Designing a minibinder against a YbjN domain-containing protein

The surface this binder covers runs from the end of a target helix through the loop that follows, and takes in a nearby strand, a second loop and part of another helix. Much of it is charged, with glutamates and arginines close together. All the structures and binding effects here come from computation, and none from measurement.

Target sequence: MSNATPGPRAQAYLDYLAEEGYRPSFDNDGDVEFRAEGFYLCCFANEDDPHYLYVTAPHVWSLSGEPDTERERALELAARMQMQYKGLKVVVLSESVWISYQGFLPDEDGFKAVMPRVIDLLLTGVRDFHRGMREEGGSDEPSGVQA

Starting binder, 77 residues long: SEEEEAEDKAKFKQMERLLRMAQQYPEDFEEYIDDEDAEAFIEFVKNGPAEYLEKVRAHPAFEKALEIIEKKLKEKQ

Predicted starting complex, target first:
């Protein structure tokens, strides 16, 4: 695995998150990880494109060893959530589900203006995904269908 | 110093987020709060700057958060 040296974008994310009272750290890829409300989040540094913001909650749901019906439920919930939430991306991979925010920034320091809302959006998305999967895809959930 | 003030403010922001979580999601707070956050909360209650501590203690979720954290740390022993 690469053991990348963090660049100035990763450092900027780390400094911001520390100033905000999180406990961020660099990972082996030179990106920044931290915990918020019990969930792990990762800021991808994207050193070659400082106008691109990519924050993700990785591995929010395991599909490893699960039947195809579990994957189909995850795909249906992901579609509904992406219709309900602005800016969320729910990615159903072969063995796990990731929830992300990806967006473009007007300048390199623009992430500070949006990061609090991005973090809150991701945390809300993870909680709603968990609730929906436990309720058989959220067919009668109190919030996710009523758009 | 400016560095101490910035560090104190960052710790206060951490306390505000813990209190918000305890208020909005008490079951998740009890299940997912990690040992490092729990210990930071107790340390802040003991030794935090008086101005910030006054605000922390005034938060409506303070007593609930403290109860959950103290229980968690006691069970760790």

Each mutant is made from the best design so far, called the reference, and is compared with it.

1. What happens with Q to L at position 14 and R to A at position 17, both in the binder's first helix? The mutant ranks far worse. In the reference, Q14 rests against target G21, while R17 hydrogen-bonds to the backbone of target E20 and G21 and lies against Y22. Neither new side chain can make hydrogen bonds, and the mutant has no reliable predicted placement. The two swaps share the blame.

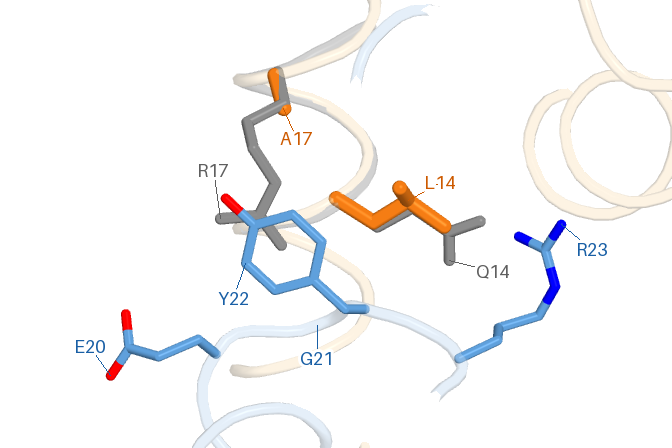
Swaps at binder positions 14 and 17, overlaid on the reference pose near target E20, G21, Y22 and R23, with old side chains gray, new ones orange and the target blue. Only one of the repeated predictions is pictured each time, with dashes for its possible hydrogen bonds; the description keeps to bonds found in a majority of the models.

2. How about D to N at position 28, in the second helix, and D to Q at position 37, in the third? This pair ranks far worse. Binder D28 forms a salt bridge with target R127, and binder D37 forms one with target R23. The amides stay polar but lack the negative charge, which may be why the docking becomes uncertain.

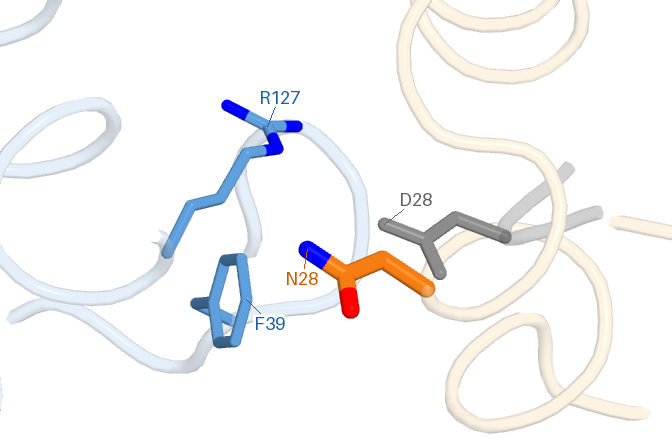
D to N at binder position 28, with target F39 and R127.

3. And M to L at position 21, in the first helix, with D to I at position 28? The result ranks worse. Binder M21 lies against target E37, and leucine is shorter and branched. Isoleucine cannot form the salt bridge to target R127. With no dependable pose, the two effects cannot be separated.

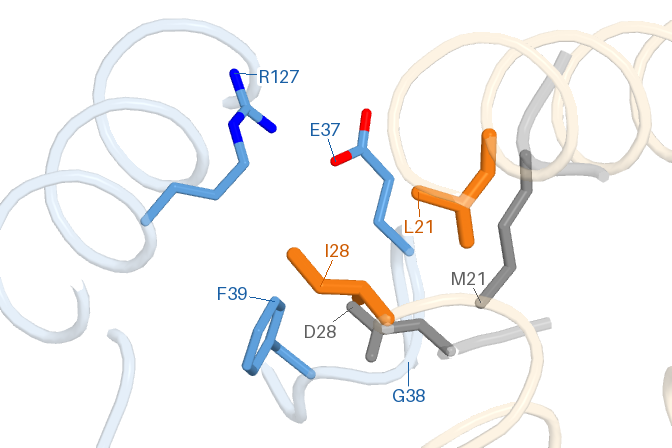
Swaps at binder positions 21 and 28, near target E37, G38, F39 and R127.

4. What does Y to L at position 32, in the second helix, do? It ranks better and becomes the reference. The hydrogen bond to target R35 comes from the binder's backbone, so it survives, and leucine adds contact with target G38. Elsewhere, binder A10 meets target E19, R17 hydrogen-bonds to Y22, and D37 pairs with R35, while D28 loses its bridge to R127. The smaller side chain may let the binder settle differently.

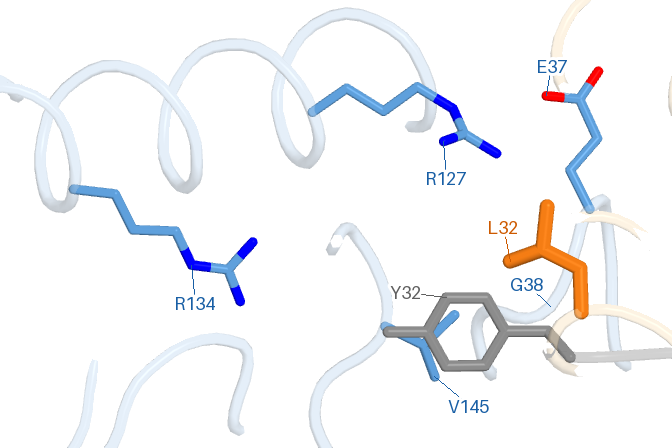
Y to L at binder position 32, with target residues including E37, G38 and R127.

5. What comes of A to L at position 10, in the first helix, plus D to L at position 28? The mutant ranks far worse, and its placement is uncertain. Binder A10 sits against target E19, where leucine may be too bulky. D28 has no steady target contact in this reference, but its swap could still contribute.

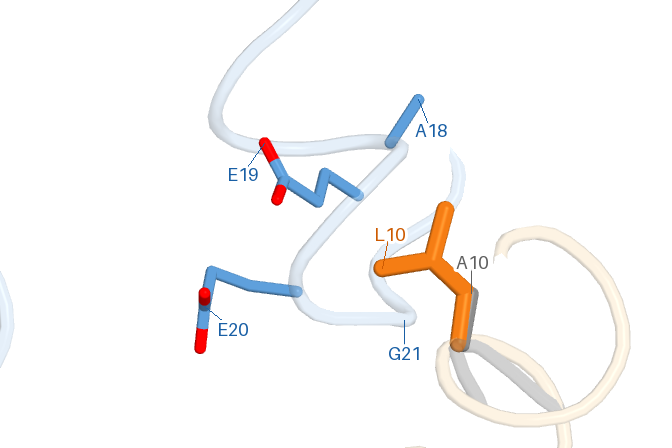
A to L at binder position 10, overlaid on the reference pose beside target A18 to G21.

6. How does M to H at position 21 fare? This one ranks better and is carried forward. Histidine keeps the contact with target E37, and its polar ring adds a hydrogen bond to target R127. Binder D28 regains its bridge to R127. Meanwhile, binder L32 trades its contacts with target R35 and G38 for F39, and D37 lets go of R35, so the gain may involve more than one bond.

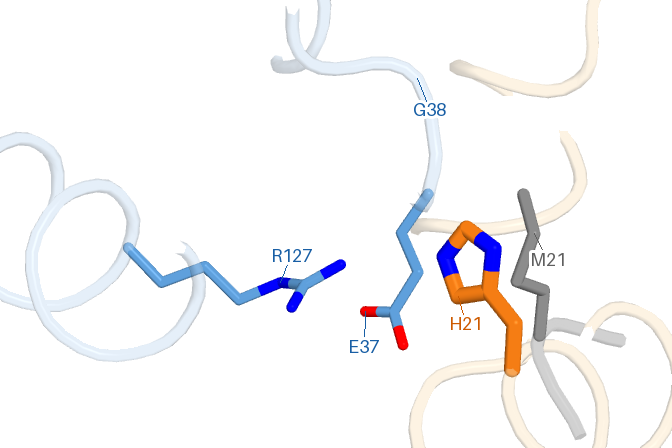
M to H at binder position 21, with target E37, G38 and R127.

7. Where do R to Q at position 17 and R to L at position 20 leave the design? It ranks far worse. Binder R17 bonds to the backbone of target E20 and lies against Y22, while binder R20 forms a salt bridge with target D120. Removing two positive charges beside acidic target residues plausibly explains why no clear pose emerges, though neither swap is tested alone.

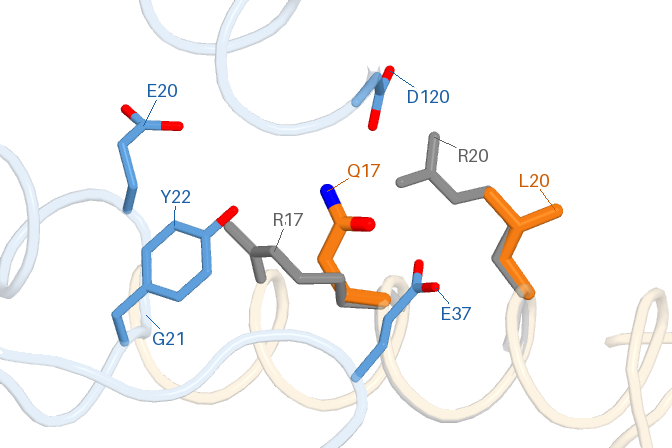
Swaps at binder positions 17 and 20, overlaid on the reference pose near target E20, Y22 and D120.

8. What about K to E at position 13, in the first helix? The mutant ranks far worse. Binder K13 both rests on target E20 and forms a salt bridge with it. Glutamate would put like charges face to face, a likely reason the prediction finds no convincing way to dock it.

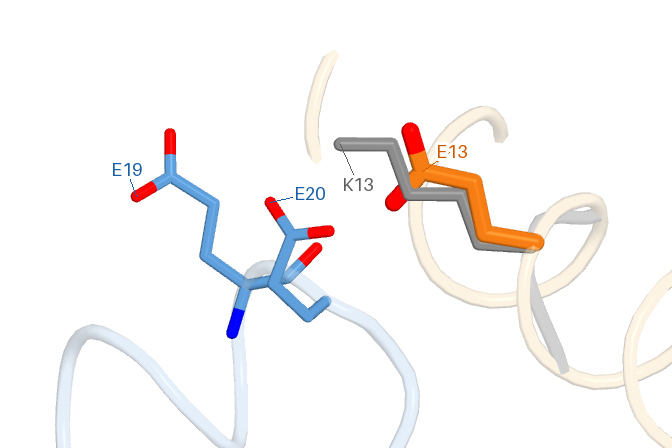
K to E at binder position 13, overlaid on the reference pose beside target E19 and E20.

9. What follows from R to K at position 17 together with L to S at position 32? The pair ranks better, giving a new reference. Lysine keeps the positive charge, the bond to target E20's backbone and the contact with Y22. Serine gives up leucine's contact with target F39 and only grazes R35, E37 and G38. These contacts do not explain the gain, and neither swap can claim it alone.

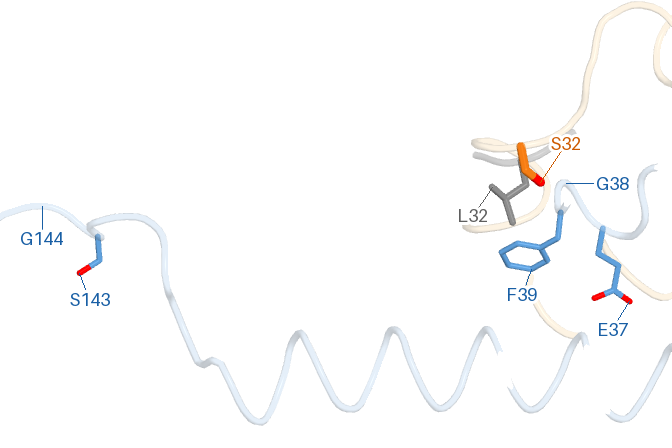
L to S at binder position 32, with target residues including E37, G38 and F39.

10. How does the design take A to F at position 10? It ranks far worse, with no trustworthy pose. Alanine's methyl group already reaches target E19, so there is probably little room for a ring. Crowding would also fit the earlier mutant with leucine here.

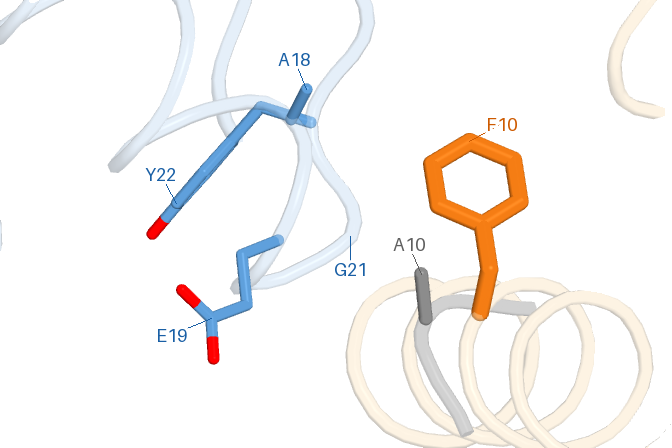
A to F at binder position 10, with target A18, E19, G21 and Y22.

11. And H to W at position 21? The mutant ranks better and takes over as the reference. Tryptophan loses histidine's hydrogen bond to target R127, but lies against both E37 and G38. Glycine leaves the target's backbone exposed, and covering it with a broad, flat ring may be worth more than the lost bond.

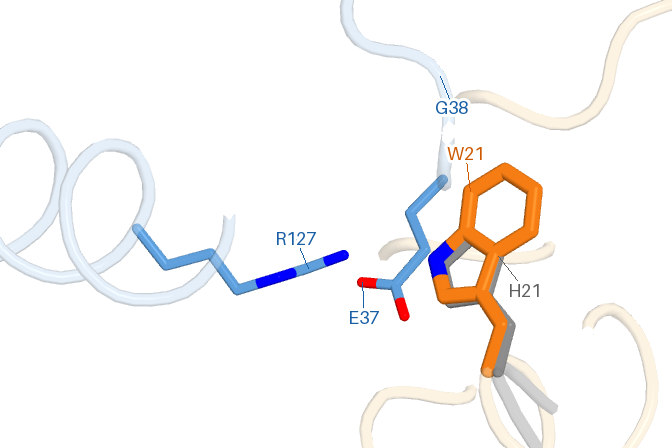
H to W at binder position 21, with target E37, G38 and R127.

12. What is the effect of S to A at position 32? The two rank about the same, so serine stays. Both side chains merely brush target R35 and G38, which suggests that serine's hydroxyl adds little to predicted binding.

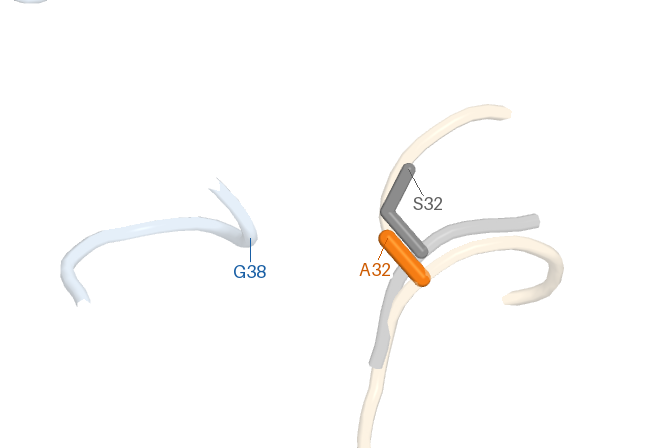
S to A at binder position 32, beside target G38.

13. What happens with Y to E at position 25, in a loop, and D to V at position 37? Together they rank far worse, and the binder's placement becomes unclear. Binder Y25 lies against target R127, and D37 pairs with target R23. Glutamate might suit an arginine's charge but lacks tyrosine's flat face, while valine cannot make a salt bridge. Either loss could matter.

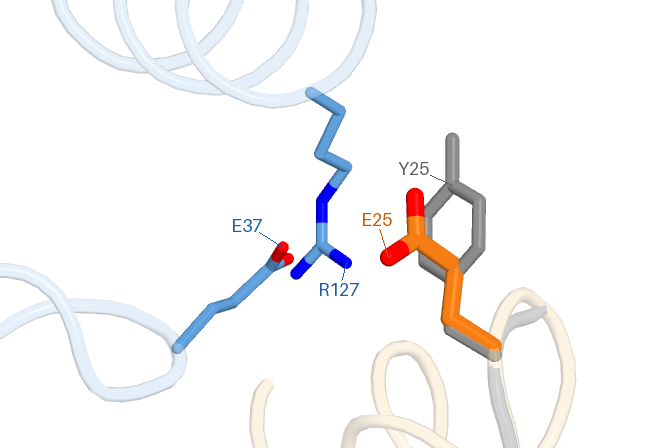
Y to E at binder position 25, overlaid on the reference pose near target E37 and R127.

14. How about D to M at position 28? This mutant ranks worse. Methionine touches target F39 and R127, but the salt bridge to R127 is gone. Since this swap comes alone, it suggests that nonpolar contact here does not make up for the charge.

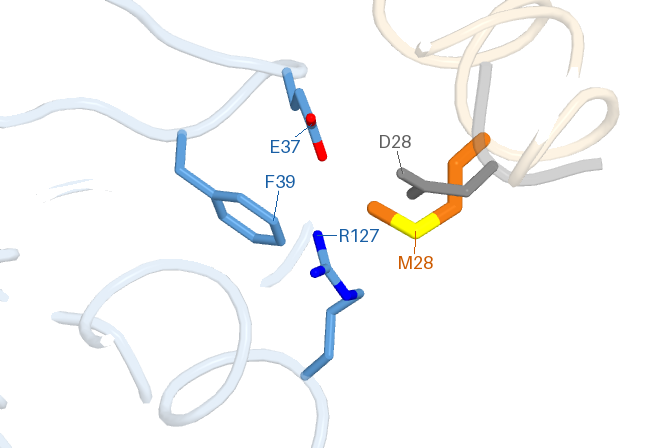
D to M at binder position 28, with target E37, F39 and R127.

15. What does D to V at position 34, in the loop before the third helix, bring? It ranks worse. Binder D34 forms salt bridges with both target R23 and R35. Valine still rests against R35 but offers neither arginine a countercharge, which probably accounts for the drop.

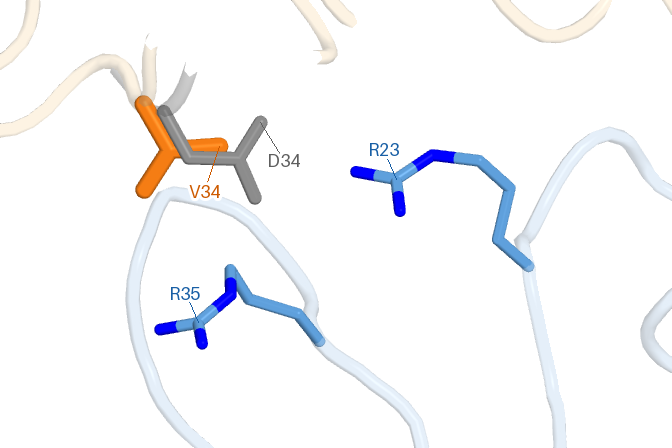
D to V at binder position 34, with target R23 and R35.

16. What comes of S to I at position 32 with D to Y at position 37? The combination ranks far worse. Isoleucine meets target G38, and tyrosine lies against R23 and hydrogen-bonds to the backbone of R35. Binder Q14 also gains a bond to target G21's backbone, and R20 recovers its bridge to D120. Yet binder positions 34 and 37 both lose their salt bridges to R23, which may outweigh the additions, although isoleucine's share is unknown.

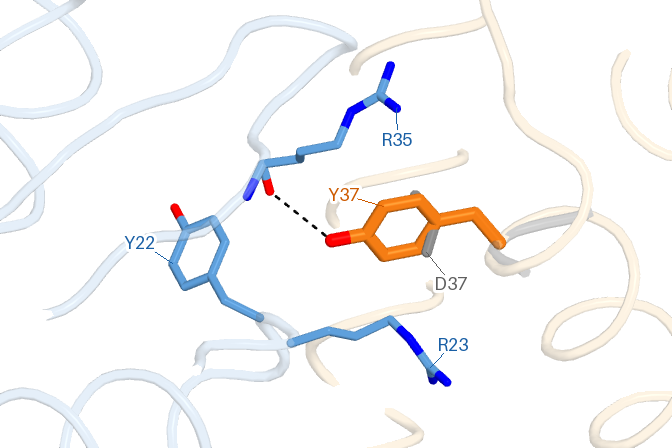
D to Y at binder position 37, with target Y22, R23 and R35.

17. And K to E at position 17? The mutant ranks far worse and cannot be placed with confidence. Lysine donates a hydrogen bond to target E20's backbone and lies against Y22. Glutamate cannot donate that bond and is probably repelled by the nearby acidic residues.

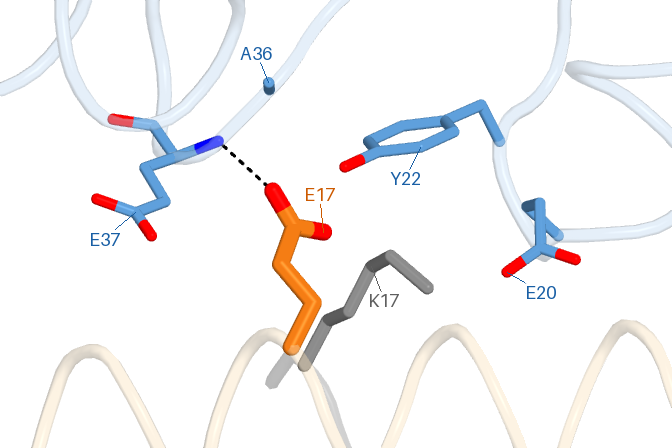
K to E at binder position 17, with target E20, Y22, A36 and E37.

The best design overall is mutant 11, which ranks far better than the start and has a confidently predicted interface. Its net swaps are R to K at position 17, M to W at position 21 and Y to S at position 32.

Final sequence: SEEEEAEDKAKFKQMEKLLRWAQQYPEDFEESIDDEDAEAFIEFVKNGPAEYLEKVRAHPAFEKALEIIEKKLKEKQ

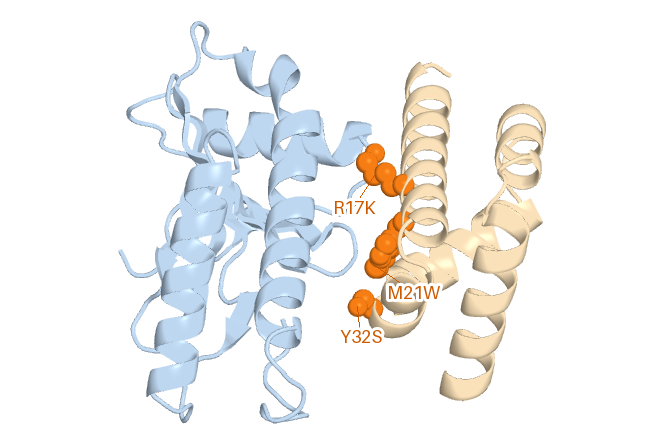
The final complex, with the target pale blue, the binder pale orange and side chains that differ from the start shown as orange spheres.

So what does this target want from a binder? The predictions favor matching its charges. At target E20 and Y22, that means lysine at binder position 13 and a positive hydrogen-bond donor at 17. At the target's arginines, it means aspartate at 28 for R127 and at 34 for R23 and R35. Binder E36 and D37 also pair with R23, though 36 is never varied and 37 is only changed alongside other swaps.

For shape, the predictions favor alanine at position 10 against target E19, tryptophan at 21 over E37 and G38, and serine or alanine at 32. Binder Q14 on G21 and Y25 on R127 complete the interface, neither tested alone. The swaps to avoid are those that add bulk at 10, put an acid at 13 or 17, or trade the aspartates facing arginines for uncharged side chains.